Q: A tryptophan on one of the target's strands is the most distinctive residue of this site. The target is an excisionase from Lactobacillales, or possibly one domain of it: MQIEIKEKVDTGIWYRQISLTELFVGLSLATIKKYTTEMENLPQFQKGVLKPGHSITLVNYDTFLKFLVWKEENKYRR

The starting binder is a nanobody of 120 residues: QVQLQESGGGSVQAGGSLRLSCVASGSTSNIISMDWYRQAPGKQRELVAGINSDGRTNYGDFVKGRFTISRDNAKNTVYLQMDSLKPEDTAVYYCAALSALNRGGYILYWGHGTQVTVSS

How do the two meet?

A: All structures and binding outcomes here come from computer prediction, not from experiment. That tryptophan is target Trp14. In the nanobody, numbered sequentially along the chain, CDR3 covers the target's strands: Tyr106 forms a backbone-to-backbone hydrogen bond with Trp14, while Leu98, Leu101 and Leu108 supply nonpolar contacts. Framework residues Tyr37 and Leu47 and CDR2 residue Asn58 meet a target loop running from Leu50 to His54, and framework Gln44 hydrogen-bonds to target Gln46.

Q: Each mutant is made from the baseline, the best design so far, and compared with it. What does p.Leu108Asn in CDR3 do?

A: It is predicted to be tolerated, with about the same result, and the baseline stays. Leu108 rests against target Trp14 and Leu50. The polar asparagine only grazes them, and the binder shifts position. Leucine's contact here appears dispensable, at least when the pose can adjust.

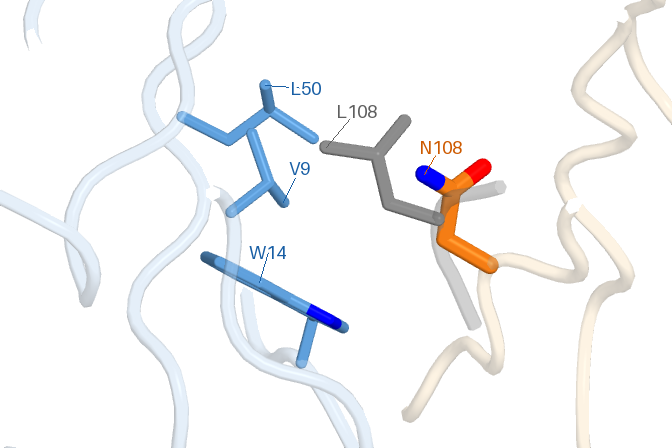
The p.Leu108Asn swap beside target Val9, Trp14 and Leu50, with the old side chain in gray, the new one in orange and target residues in blue. These views use one predicted model apiece and draw its polar contacts as dashes; some don't hold up in repeat predictions, and the text doesn't count them.

Q: And p.Leu101Phe, also in CDR3?

A: Predicted binding is essentially unchanged, so Leu101 stays. Both side chains lie against target Ile13, and elsewhere binder Arg56 picks up a contact with target His54. Ile13 seems to accept either nonpolar partner, with no reward for the larger ring.

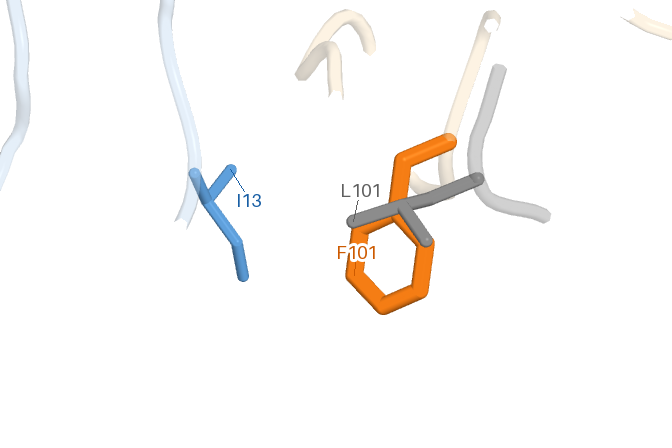
The p.Leu101Phe swap with target Ile13.

Q: What about p.Asn58Asp, p.Tyr106Asp, p.Leu108Tyr and p.Tyr109Arg together?

A: This mutant is predicted to bind worse and is set aside. In the baseline, Asn58 meets target Pro52 and His54, Tyr106 and Leu108 both touch target Trp14, and Tyr109 has no consistent partner. The mutant cannot be placed reliably on the target. Putting a small acid where a ring covers nonpolar surface could be costly, but the four swaps cannot be separated.

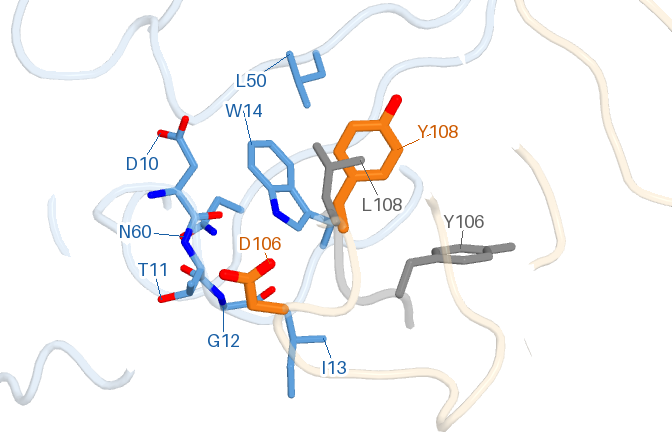
The p.Tyr106Asp and p.Leu108Tyr swaps, laid onto the earlier design's pose, near target residues including Ile13, Trp14 and Leu50.

Q: How does p.Tyr106Trp fare?

A: It is a predicted loss, and tyrosine stays. Besides its backbone bond, Tyr106 sets its ring against target Trp14 and Leu58. With tryptophan, the binder's position becomes uncertain. The larger double ring may not fit the same space, so being aromatic is apparently not enough.

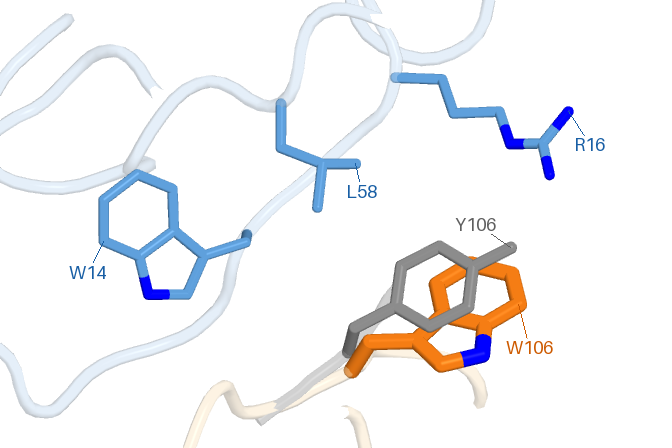
The p.Tyr106Trp swap, laid onto the earlier design's pose, with target Trp14, Arg16 and Leu58.

Q: What happens next door, with p.Gly105His?

A: The mutant is expected to be a weaker binder and is dropped. Gly105 skims target Ile13, Trp14 and Tyr15, whereas histidine yields no dependable arrangement of the complex. Glycine has no side chain and allows unusual backbone angles, and either property could matter this close to the target's strand.

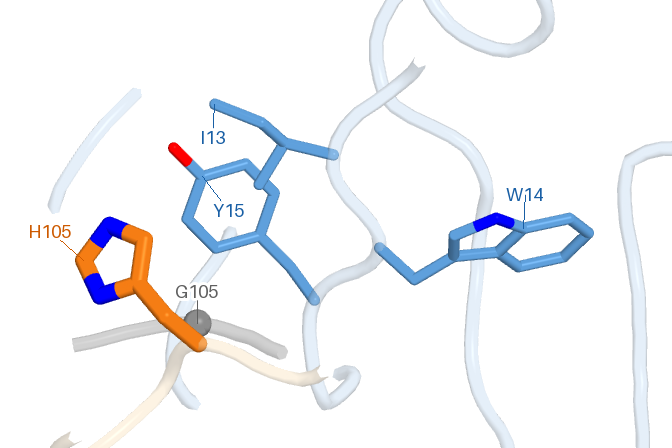
The p.Gly105His swap with target Ile13, Trp14 and Tyr15.

Q: And p.Leu98His, near the start of CDR3?

A: That swap is predicted to be damaging, so the baseline stands. Binder Leu98 leans on target Leu58, and with histidine the predicted binding mode is unsettled. A polar ring is plausibly a poor partner for that aliphatic side chain.

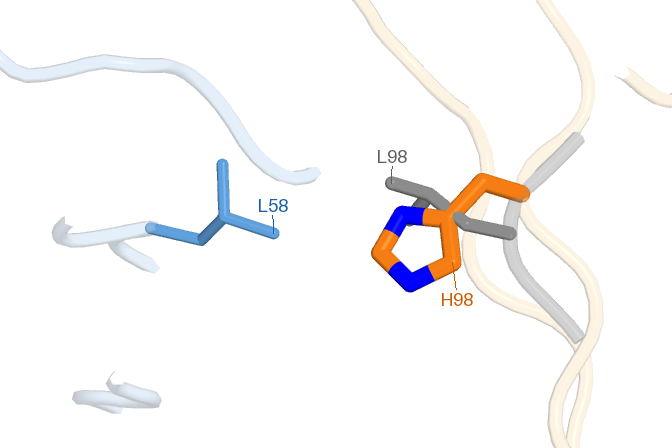
The p.Leu98His swap with target Leu58.

Q: What does p.Leu108Pro do?

A: It is predicted to bind better and becomes the baseline. Proline touches the same target residues as leucine, Trp14 and Leu50, so the contacts alone do not explain the gain. Its ring restricts the backbone and may hold CDR3 in a suitable shape while still offering a nonpolar surface.

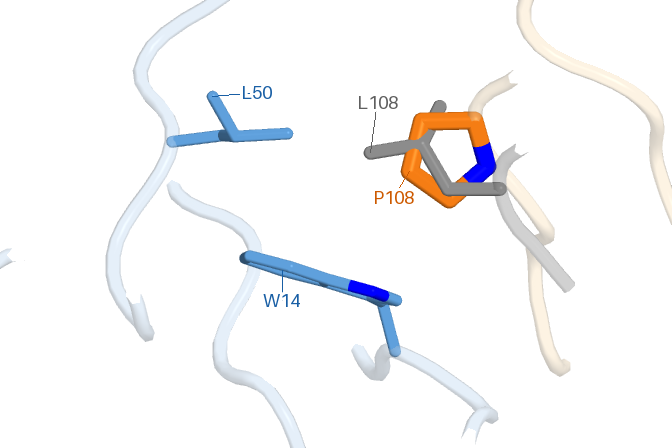
The p.Leu108Pro swap with target Trp14 and Leu50.

Q: How about p.Asp35Arg in CDR1?

A: The predicted loss is large, and Asp35 stays. The aspartate only brushes target Pro52, yet with arginine the binder has no reliable placement. A long, positively charged side chain may crowd the space that the target's loop occupies. A lightly contacting position can still be tightly constrained.

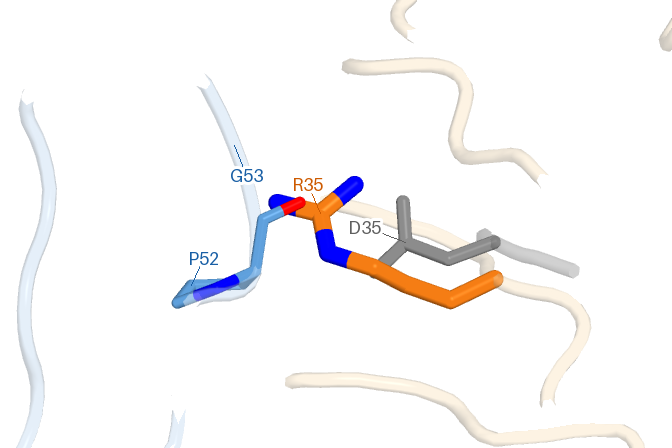
The p.Asp35Arg swap with target Pro52 and Gly53.

Q: What if p.Asp35Arg comes with p.Leu98Phe, p.Leu101Thr and p.Gly105Ser?

A: The combination is predicted to bind far worse and is discarded. The original residues lie near target Pro52, Leu58, Ile13 and Trp14, and no trustworthy complex emerges once they are replaced. Arg35 alone already gives a large predicted loss, so this says little about the other swaps, except that they do not rescue it.

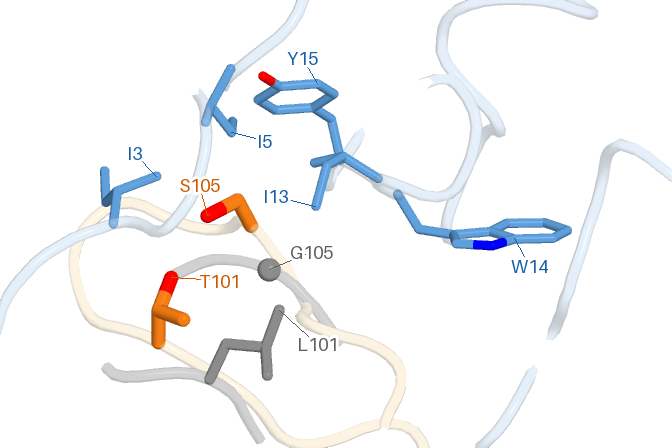
The p.Gly105Ser and p.Leu101Thr swaps near target residues including Ile13, Trp14 and Tyr15.

Q: And p.Asn58Asp by itself?

A: It is predicted to be advantageous and joins Pro108 in the baseline. Asn58 hydrogen-bonds to the backbone of target Pro52 and rests against His54, while aspartate only lightly meets target Gly53 and His54. These sparser contacts do not account for the gain. The negative charge might suit a loop that carries lysine and histidine. This swap also belongs to an earlier, inferior combination, which shows how a group can hide a useful member.

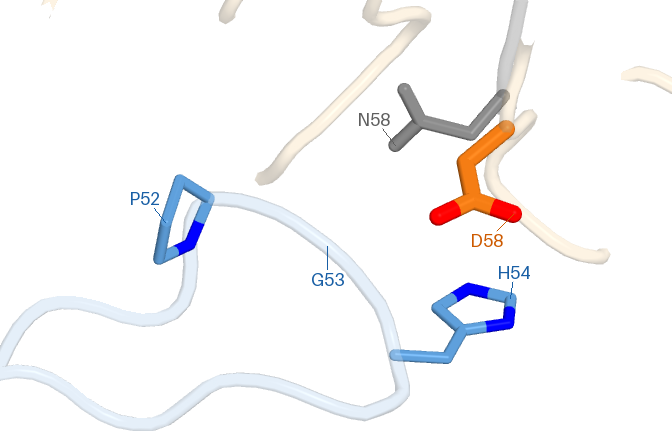
The p.Asn58Asp swap with target Pro52, Gly53 and His54.

Q: What comes of p.Ser33Ile in CDR1?

A: A predicted gain, and it is carried forward. Ser33 has no lasting contact with the target, but isoleucine reaches target Pro52, and binder Asp35 now settles against that proline too. Along with framework Leu47, they probably give its nonpolar ring a more complete pocket.

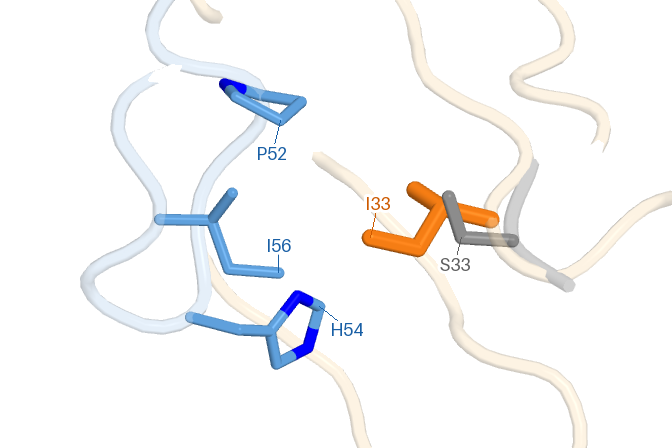
The p.Ser33Ile swap with target Pro52, His54 and Ile56.

Q: What about p.Asp58Leu?

A: This mutant is expected to be a much weaker binder, so aspartate stays. In the current baseline, Asp58 sits against target Gly53 and hydrogen-bonds to the backbone of His54. Leucine touches both residues, but its side chain cannot make that bond, and binder Leu47 loses its contact with target Pro52. The loop's backbone seems to need a polar partner here.

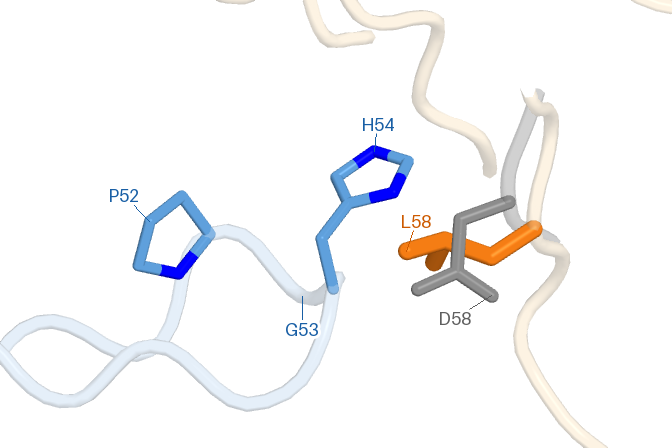
The p.Asp58Leu swap with target Pro52, Gly53 and His54.

Q: How do p.Asn52Thr, p.Arg56Ser, p.Leu98Ile and p.Ser99Lys fare together?

A: The mutant is superior by the score, and all four swaps enter the baseline. In CDR2, Thr52 keeps the contact that Asn52 makes with target His54, and Ser56 forms a backbone hydrogen bond to that histidine, which Arg56 hardly reaches. In CDR3, Ile98 trades a firm contact with target Leu58 for glancing ones with target Leu50, Pro52 and Leu58. Position 99 has no regular partner before or after. The new bond is a plausible contributor, but no single swap can be credited.

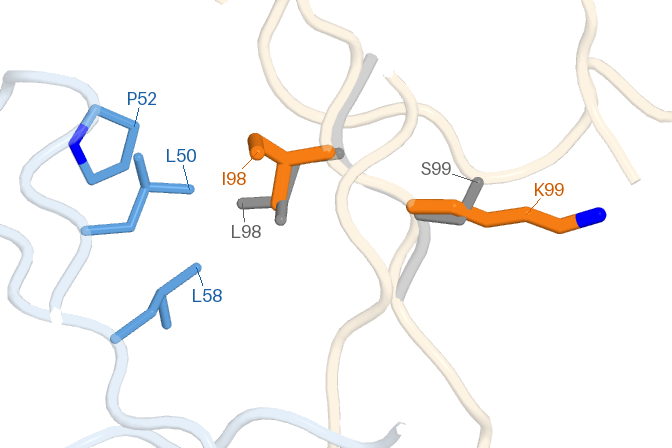
The p.Leu98Ile and p.Ser99Lys swaps with target Leu50, Pro52 and Leu58.

Q: And p.Asp58Asn, p.Gly104Glu, p.Gly105Asn and p.Pro108Lys as a group?

A: They are predicted to be severely damaging, and none is kept. In the baseline, Asp58 bonds to target His54, the two glycines pass close to target Tyr15, and Pro108 lies against target Trp14 and Leu50. The mutant's position on the target is unresolved. It gives up two individually favorable residues and both glycines, so several causes are possible.

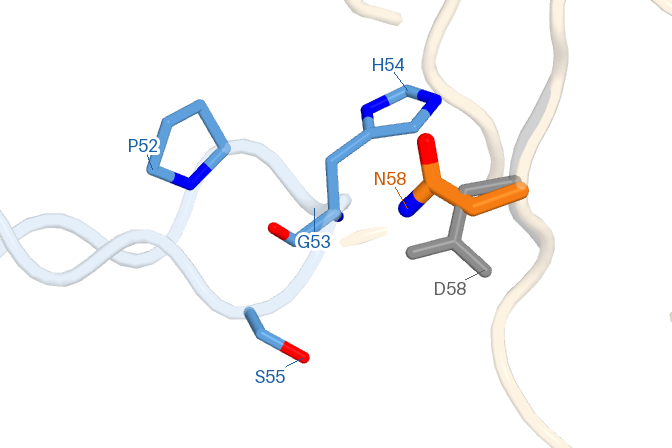
The p.Asp58Asn swap, laid onto the earlier design's pose, with target Pro52, Gly53, His54 and Ser55.

Q: What does p.Tyr106Ile do?

A: It is predicted to bind worse, leaving the baseline unchanged. In this baseline, Tyr106 touches target Trp14, Arg16 and Leu58 and also hydrogen-bonds to Arg16. Isoleucine keeps all three neighbors and the backbone bond to Trp14, but lacks the bond to Arg16. Binder Ile98 gains contact with target Pro52, while binder Leu101 slips off target Ile13. Tyrosine's flat ring and hydroxyl seem to offer more than nonpolar bulk does.

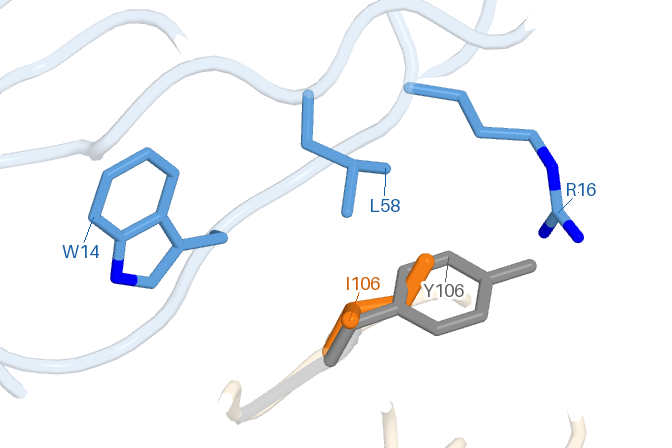
The p.Tyr106Ile swap with target Trp14, Arg16 and Leu58.

Q: And p.Tyr106Glu?

A: It is far inferior by the score, and Tyr106 remains. Glutamate could in principle pair with target Arg16, but the prediction finds no convincing way to seat this mutant. Tyrosine also covers target Trp14 and Leu58, where a charged group would probably be unwelcome.

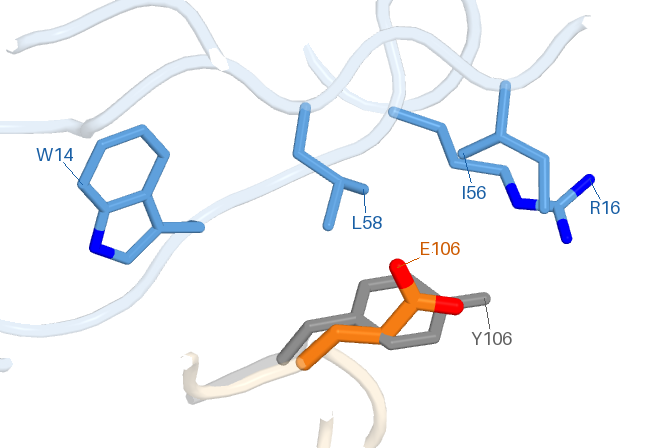
The p.Tyr106Glu swap, laid onto the earlier design's pose, with target Trp14, Arg16, Ile56 and Leu58.

Q: What about p.Ile33Ser, p.Asp58Asn, p.Ile98Leu and p.Pro108Leu, which restore four starting residues?

A: They bring a large predicted loss and are rejected. Ser33 no longer reaches target Pro52, and Asn58 touches target Gly53 without the bond to His54. Leu98 regains target Leu58, and Leu108 keeps target Trp14 and Leu50. Elsewhere, binder Tyr37 loses a bond to the backbone of target Lys51, binder Leu47 leaves Pro52, and binder Ser56 loses its bond to His54. The hold on the whole loop appears to loosen, though no one swap can be blamed.

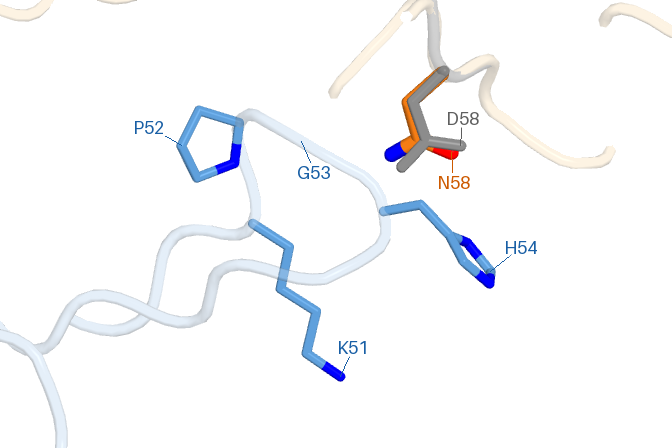
The p.Asp58Asn swap, with the old binder laid onto the new pose, beside target Lys51, Pro52, Gly53 and His54.

Q: Which design is best overall?

A: The one carrying p.Ser33Ile, p.Asn52Thr, p.Arg56Ser, p.Asn58Asp, p.Leu98Ile, p.Ser99Lys and p.Leu108Pro. It is predicted to bind far better than the starting nanobody, and its interface is modelled with confidence. Its sequence is: QVQLQESGGGSVQAGGSLRLSCVASGSTSNIIIMDWYRQAPGKQRELVAGITSDGSTDYGDFVKGRFTISRDNAKNTVYLQMDSLKPEDTAVYYCAAIKALNRGGYIPYWGHGTQVTVSS

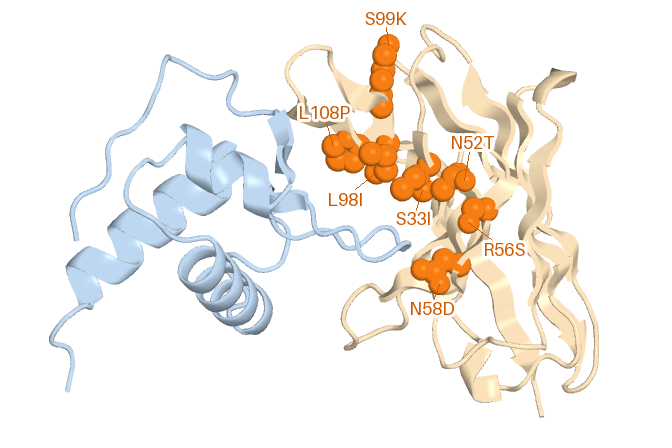
The final complex, with the target in pale blue, the binder in pale orange and the side chains that differ from the start as orange spheres.

Q: So what does this target want from a binder?

A: The predictions favor holding two neighboring surfaces. On the target's strands, binder Tyr106 pairs with the backbone of Trp14, covers Trp14 and Leu58, and bonds to Arg16. Proline is preferred at binder position 108, against target Trp14 and Leu50, and either leucine or phenylalanine serves at 101, against target Ile13. Glycine is the safest choice at 105, and an aliphatic residue at 98.

On the target's loop, the predictions favor nonpolar cover for Leu50 and Pro52, supplied by binder Ile33, Tyr37, Leu47 and Trp110, with a short Asp35 alongside. Around target His54 they favor small polar residues: Asp58 has support on its own, while Thr52 and Ser56 have it only as part of a group.

They argue against arginine at binder position 35, leucine at 58, histidine at 98 or 105, and trading Tyr106 for tryptophan, isoleucine or glutamate.